An acidic glutamate sits in a loop at the centre of this binding site, with hydrophobic side chains and other acidic residues nearby. The target is a Bet v I/Major latex protein domain-containing protein from Triticinae, and the binder is a 70-residue minibinder. All structures and effects on binding described here are computed, not measured.

Target sequence: MASQLVESHRAGAEVHKGNDICKKKTIELLEELDLPKGLFPMDDIEEVGHNCESGFVWMLQKKKNEHMFNKLNQTVSYDTEVTAFVEKGKMKKVTGVKVEDLYSLVEVYVDESSANEVTIKTDNGLSDIHDAAVFAPGE

Starting binder sequence: SSLFSEVLDLMKEVRKILKKKGYKRIPLFPEDEGRVLVFQKGNKIVRIERSDDPEELIDQLREILKELEQ

Backbone model:
Amino acid sequence: MASQLVESHRAGAEVHKGNDICKKKTIELLEELDLPKGLFPMDDIEEVGHNCESGFVWMLQKKKNEHMFNKLNQTVSYDTEVTAFVEKGKMKKVTGVKVEDLYSLVEVYVDESSANEVTIKTDNGLSDIHDAAVFAPGE
Amino acid sequence: SSLFSEVLDLMKEVRKILKKKGYKRIPLFPEDEGRVLVFQKGNKIVRIERSDDPEELIDQLREILKELEQ
Repeated sequence: MASQLVESHRAGAEVHKGNDICKKKTIELLEELDLPKGLFPMDDIEEVGHNCESGFVWMLQKKKNEHMFNKLNQTVSYDTEVTAFVEKGKMKKVTGVKVEDLYSLVEVYVDESSANEVTIKTDNGLSDIHDAAVFAPGE
Repeated sequence: SSLFSEVLDLMKEVRKILKKKGYKRIPLFPEDEGRVLVFQKGNKIVRIERSDDPEELIDQLREILKELEQ
């Protein structure tokens, strides 16, 4: 079930249900934000929402999903509820995403000075810079 | 690469071996998520305590790997 945070942002939001439309809308949002399209490679998305006024986005799925990013050589897990606040080139206050089940993703951004590079911030206070191709679709 | 890159590589290897041996991640109360990870198979427990010091995590993970590979 969706958290209170999701419910508090639902009024006035664009909400889609059903896997095919949710995947399409997630990719469209990433494209609009100039973020890599493969960042959220979940297969069974029940619902996606975007509140344009607050910038809040959410993705709901029935079960936790894991994806191996081969060029990163790391597994990223996506919980049943994934949320973030978005703006051009950035996702911040990310919840529900972990690297190797250890570090929680908190921020992703593309620096306008290096459009081919994606910065990943985790809850251990560190940032890593990766080639955007690491997060390309189908990777 | 950074010490955190080494932590992630070690964690990946630990998780692979734990899965192969049949360990399951045990869900924790929300206040413990992000402090400790627990994997269990029957009576056997593998516990990983998250530290702000990556060298402590590296030492911990290497010790776990050593025990798992025996």

That glutamate is target Glu100. In the starting design, the binder's first helix lays Phe4, Val7, Leu8 and Met11 across a patch formed by target Val99, Glu100, Leu102, Tyr103 and Leu126. Binder Arg15, Arg25 and Arg50 form salt bridges with the surrounding carboxylates. Mutations always refer to the binder.

## Design 1

L8Y/R15Y is predicted to weaken binding greatly relative to the starting design. In the first helix, Leu8 rests against target Val99, Glu100 and Tyr103, while Arg15 pairs with target Glu66 and Glu100. Tyrosine may crowd the first site and lacks the charge for the second, but the variant has no reliable pose to confirm either idea.

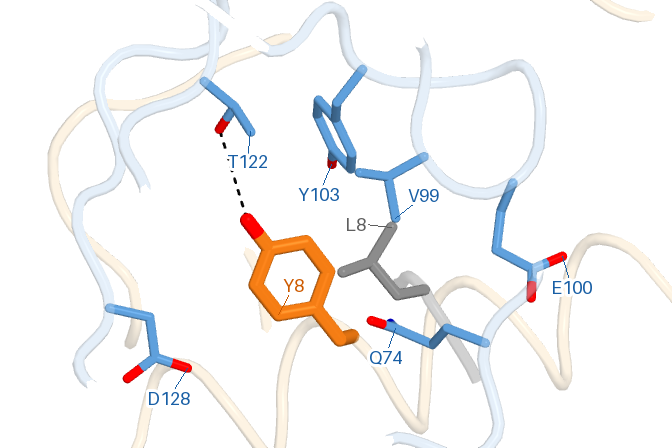
L8Y near target Val99, Glu100 and Tyr103, with the old side chain in gray, the new one in orange and target residues in blue. Here and below, any dashes link polar atoms that lie close in one sampled model; the description keeps to bonds found in a majority of the models.

## Design 2

With K12T/R15Y, the starting design is expected to become a much weaker binder. Lys12, on the same helix, lies along target Met68, Asn73 and Glu100. The binder's placement becomes uncertain, plausibly because both mutations remove positive charge facing an acidic surface.

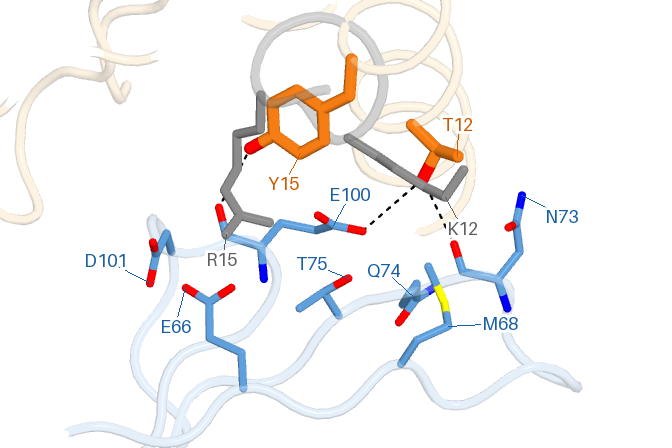
K12T/R15Y near target Glu66, Asn73, Glu100 and Asp101.

## Design 3

L8N/R50A is also predicted to weaken binding sharply. The loop residue Arg50 lies against target Leu102 and Tyr103, hydrogen bonds to the backbone of Leu102 and Asp123, and forms a salt bridge with Asp123. Alanine cannot supply those polar bonds, and Asn8 is a poor substitute for a hydrophobic side chain. Either could explain why no dependable complex emerges.

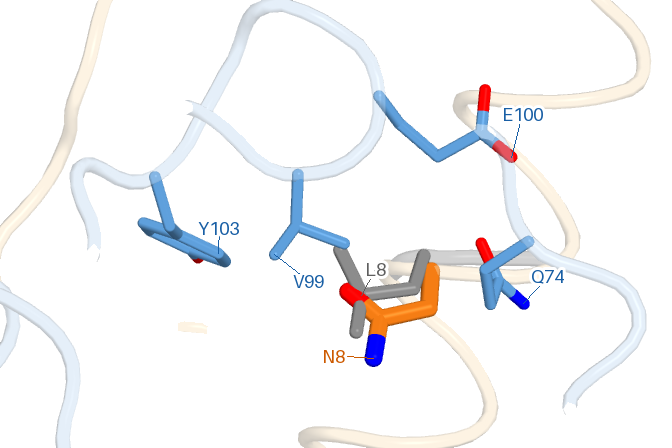
L8N, laid onto the earlier design's pose, near target Val99, Glu100 and Tyr103.

## Design 4

K12D/R25H/R50E is expected to be a far weaker binder. The loop residue Arg25 pairs with target Asp101, although it also sits near target Lys64 and Lys98. Histidine probably weakens that pairing, while Asp12 and Glu50 would face the like charges of target Glu100 and Asp123. The binding arrangement is unresolved, so repulsion remains an inference.

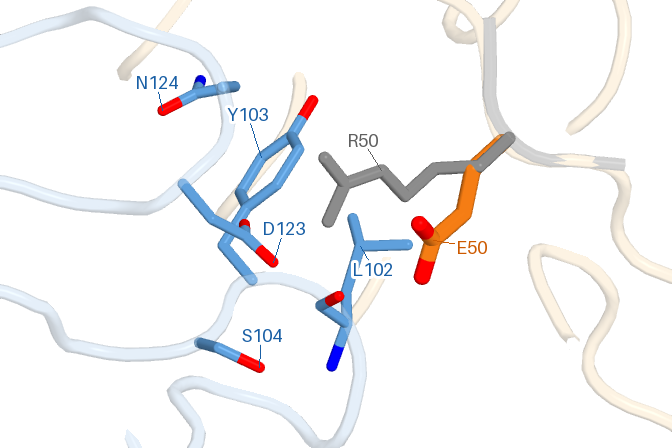
R50E, laid onto the earlier design's pose, near target Leu102, Tyr103 and Asp123.

## Design 5

For L8M/R50H, the prediction is much weaker binding, again without a trustworthy pose. Methionine preserves hydrophobic character, whereas the shorter, mostly neutral histidine is unlikely to replace arginine beside target Asp123. The two effects cannot be separated, and the starting design remains the best design so far.

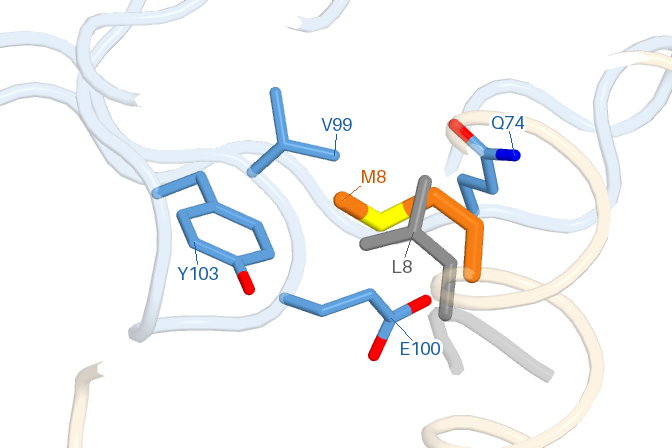
L8M near target Gln74, Val99, Glu100 and Tyr103.

## Design 6

F4L/K12R/R15K is predicted to strengthen binding. Phe4 touches target Tyr103 and Leu126, whereas Leu4 also reaches Thr122, Ser127 and Asp128, suggesting a closer fit. Arg12 gives up target Met68 but hydrogen bonds to the Asn73 backbone, and Lys15 pairs with Glu100 and Asp101 instead of Glu66 and Glu100.

Elsewhere, binder Ser5 gains a hydrogen bond to target Asp128 and binder Pro54 meets Leu126, although Leu8 loses Tyr103. No mutation can be credited alone, and all three are carried forward in the best design so far.

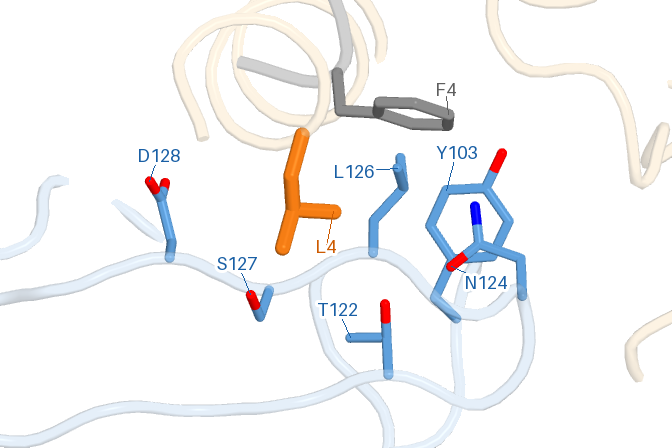
F4L near target Tyr103, Thr122, Leu126, Ser127 and Asp128.

## Design 7

Adding L4R/R12V to design 6 is predicted to weaken binding substantially. Arg4 gains a salt bridge with target Asp128 but leaves Tyr103, Thr122 and Ser127. Val12 retains only target Glu100, losing the Asn73 backbone bond. The hydrogen bonds from binder Ser5 to Asp128 and Asp9 to Gln74 also disappear, so the new ion pair appears to be poor compensation.

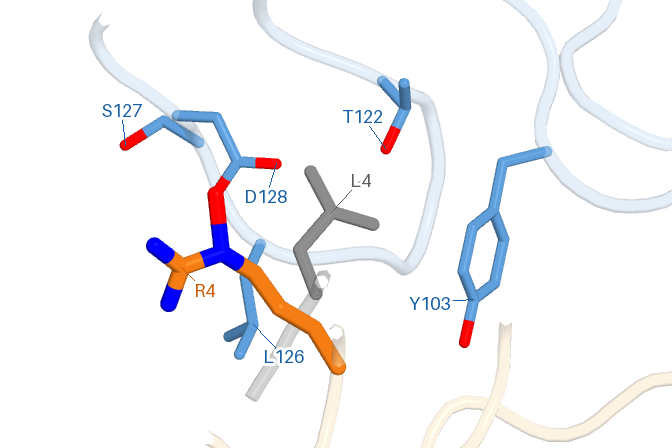
L4R near target Tyr103, Thr122, Leu126 and Asp128.

## Design 8

S1W/R12E is expected to be a weaker binder than design 6. Ser1, at the N-terminus, uses its backbone to hydrogen bond with target Ser127 and Asp128, whereas Trp1 makes no lasting contact. Glu12 trades the target Asn73 backbone bond for one to Thr75, but brings negative charge close to Glu100. Both the released terminus and repulsion may contribute.

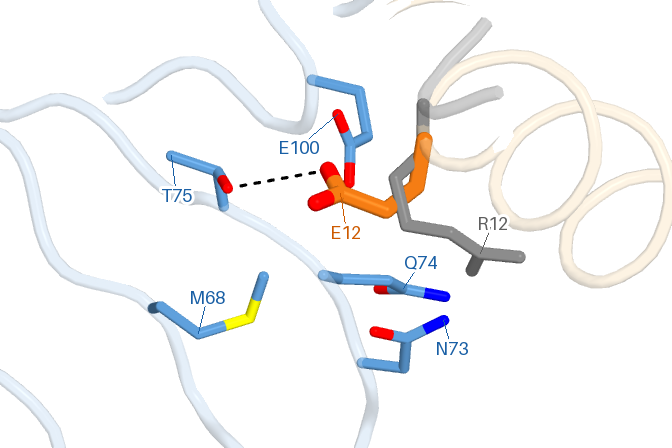
R12E near target Met68, Asn73, Thr75 and Glu100.

## Design 9

Weaker binding than design 6 is predicted for V7L/L8M. Leu7 touches target Tyr103 just as Val7 does, and Met8 adds Gln74 and Tyr103 to its Val99 and Glu100 contacts. Binder Leu4, however, loses Tyr103. The larger side chains may displace it, although the contacts do not clearly explain the result.

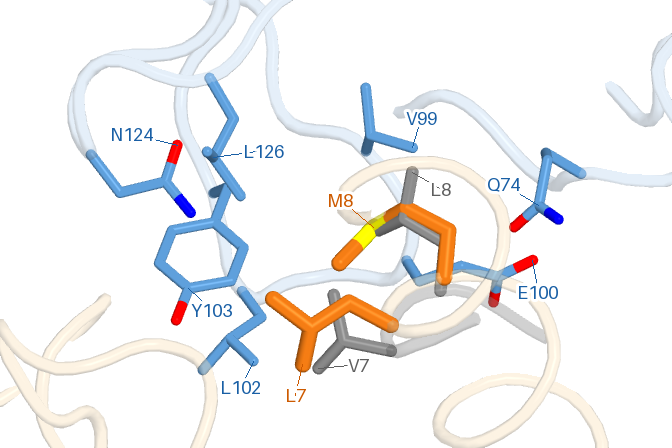
V7L/L8M near target Gln74, Val99, Glu100 and Tyr103.

## Design 10

K15R/P54I is expected to be a stronger binder than design 6. Arg15 recovers the salt bridge with target Glu66 and keeps the one with Glu100, while lying against Asp101 rather than pairing with it. In the second helix, Ile54 touches target Leu126 as Pro54 does, perhaps offering a better hydrophobic surface. Both mutations are kept, making this the best design so far.

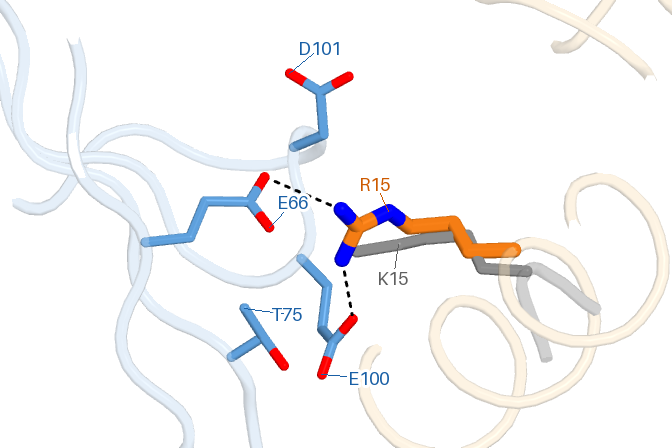
K15R near target Glu66, Glu100 and Asp101.

## Design 11

L37T/R50F is predicted to weaken binding relative to design 10. Leu37, on the binder's first strand, covers target Asp101 and Leu102, but the smaller Thr37 has no stable contact. Phe50 keeps target Leu102 while losing Tyr103 and the Asp123 salt bridge. Hydrophobic bulk alone seems an incomplete replacement for arginine.

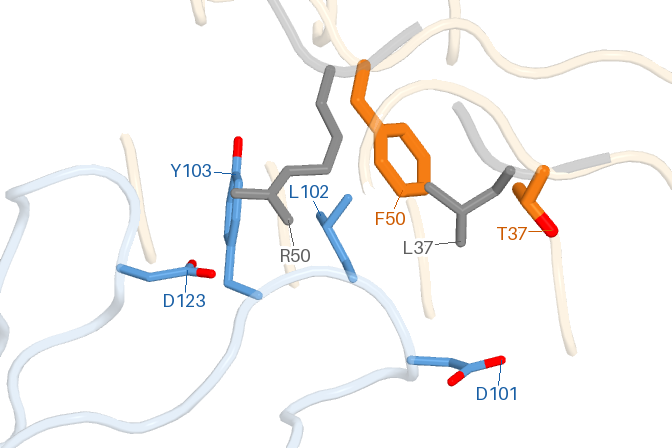
L37T/R50F near target Asp101, Leu102, Tyr103 and Asp123.

## Design 12

R15K/K16Q/S51L is predicted to leave binding essentially unchanged, and design 10 is retained. Lys15 again pairs with target Glu100 and Asp101, while binder positions 16 and 51 make no persistent contact before or after. Either basic residue thus seems acceptable at position 15, hinting that Ile54 contributes to the gain in design 10.

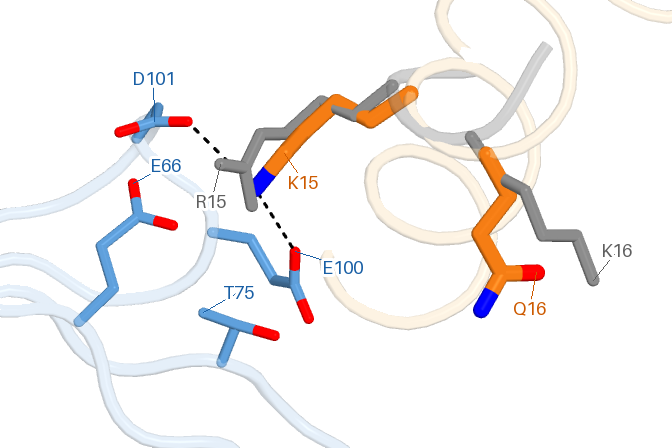
R15K/K16Q near target Glu66, Glu100 and Asp101.

## Design 13

S2F/R50W is expected to be a much weaker binder than design 10. Ser2, in the N-terminal loop, hydrogen bonds to target Asp128, and Phe2 gives up that contact. Trp50 touches only target Tyr103, losing Leu102 and the Asp123 salt bridge. Each aromatic side chain removes a polar partner from an aspartate, which probably accounts for the decline.

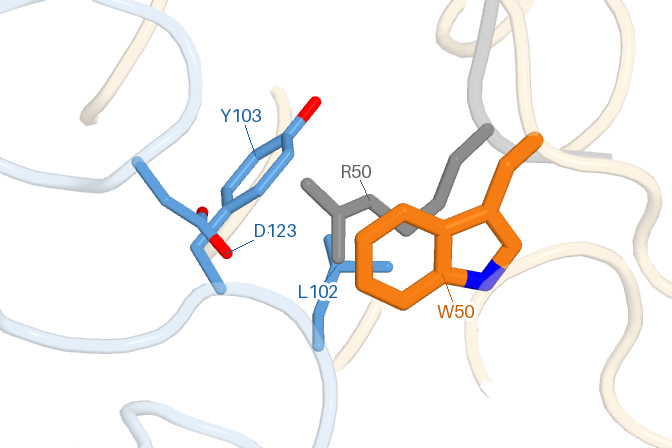
R50W near target Leu102, Tyr103 and Asp123.

## Design 14

Introducing L4R/L37S into design 10 is predicted to weaken binding markedly. Arg4 again pairs with target Asp128 at the expense of Tyr103, Thr122 and Ser127, and binder Ser5 loses its Asp128 bond. Ser37 hydrogen bonds to target Asp101 but leaves Leu102. The new polar bonds apparently cannot replace the lost packing.

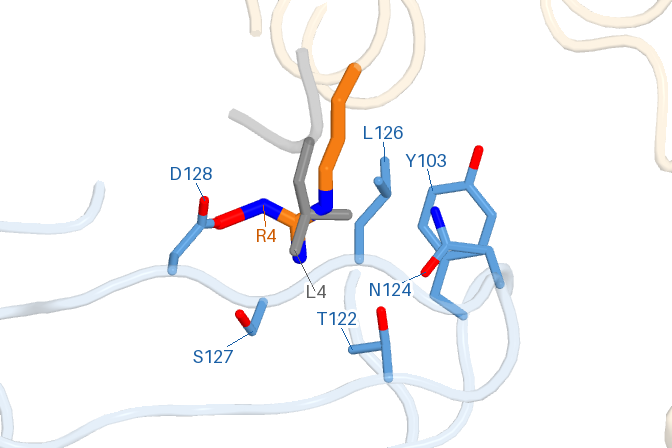
L4R near target Tyr103, Leu126, Ser127 and Asp128.

## Design 15

A large predicted loss of binding relative to design 10 follows L4V/D9S/R25S. The shorter Val4 reaches only target Leu126, Ser9 loses the Gln74 hydrogen bond, and Ser25 merely grazes Asp101. Removing Arg25 relieves its proximity to target Lys98 but sacrifices a salt bridge. All three side chains may be too short for their former partners.

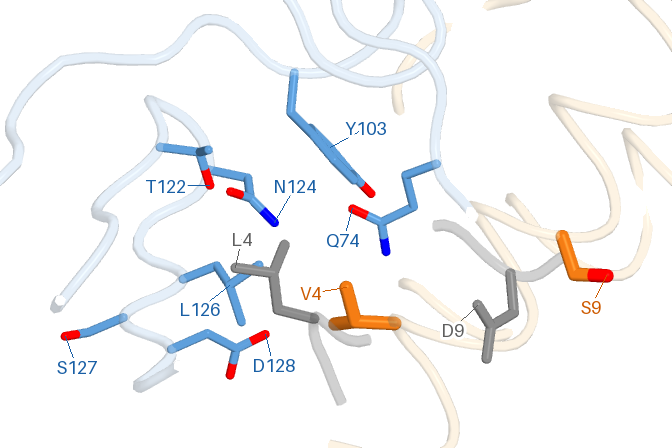
L4V/D9S near target Gln74, Tyr103, Leu126 and Asp128.

## Design 16

L4I/R50K is expected to be a far weaker binder than design 10, despite its conservative chemistry. Ile4 keeps target Tyr103 and Leu126 but loses Thr122, Ser127 and Asp128, and the bond from binder Ser5 to Asp128 disappears. Lys50 leaves target Tyr103 and Asp123 and sits near the positively charged Lys98. Shape therefore seems to matter alongside hydrophobicity and charge.

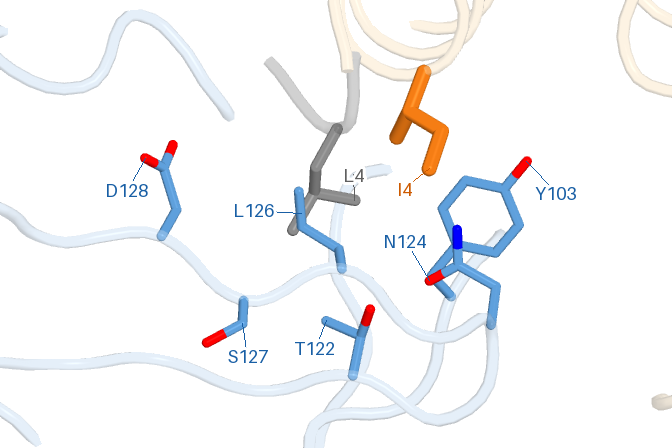
L4I near target Tyr103, Thr122, Leu126 and Asp128.

## Design 17

L4R/R12T/R50F is predicted to weaken binding severely relative to design 10, and no credible bound arrangement is found. The mutations replace the leucine beside target Tyr103 and Leu126 and the arginines serving Asn73 and Asp123. Disturbing these separate anchors together probably leaves too little to hold the binder in place.

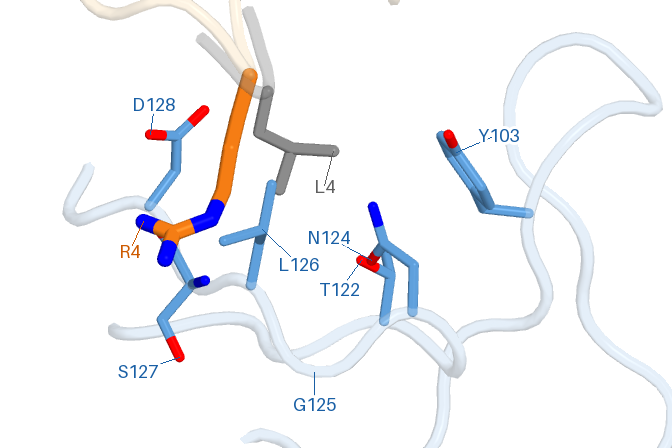
L4R, laid onto the earlier design's pose, near target Tyr103, Leu126 and Asp128.

## What the target wants

Design 10 is the best overall. It differs from the start by F4L/K12R/P54I, has a confidently modelled interface and is expected to be a much stronger binder.

Final binder sequence: SSLLSEVLDLMREVRKILKKKGYKRIPLFPEDEGRVLVFQKGNKIVRIERSDDIEELIDQLREILKELEQ

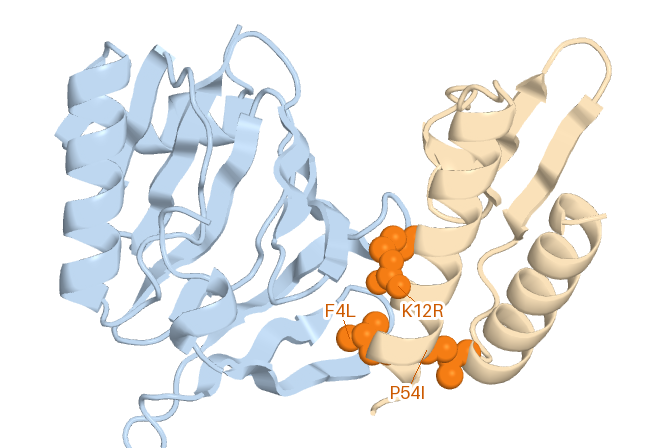
The final complex, with the target in pale blue, the binder in pale orange and side chains that differ from the start as orange spheres.

The predictions favor a fitted hydrophobic core. Binder Leu4 spans target Tyr103, Thr122 and Leu126, with Ile54 also meeting Leu126. Binder Leu8 covers target Val99 and Glu100, while Met11, Leu37 and Leu57 surround Leu102.

Around that core, they favor basic binder residues: Arg12 beside target Asn73 and Glu100, arginine or lysine at position 15 for Glu100, Arg25 for Asp101 and Arg50 for Asp123. Binder Ser2 and Ser5 hydrogen bond to target Asp128, and Asp9 to Gln74.

The predictions argue against charged or β-branched residues at binder position 4, replacing Leu8 or Arg50, short or acidic residues at 12, tyrosine at 15, small polar residues at 37 and aromatics at the N-terminus. Because every design combines mutations, these preferences for individual positions remain inferences.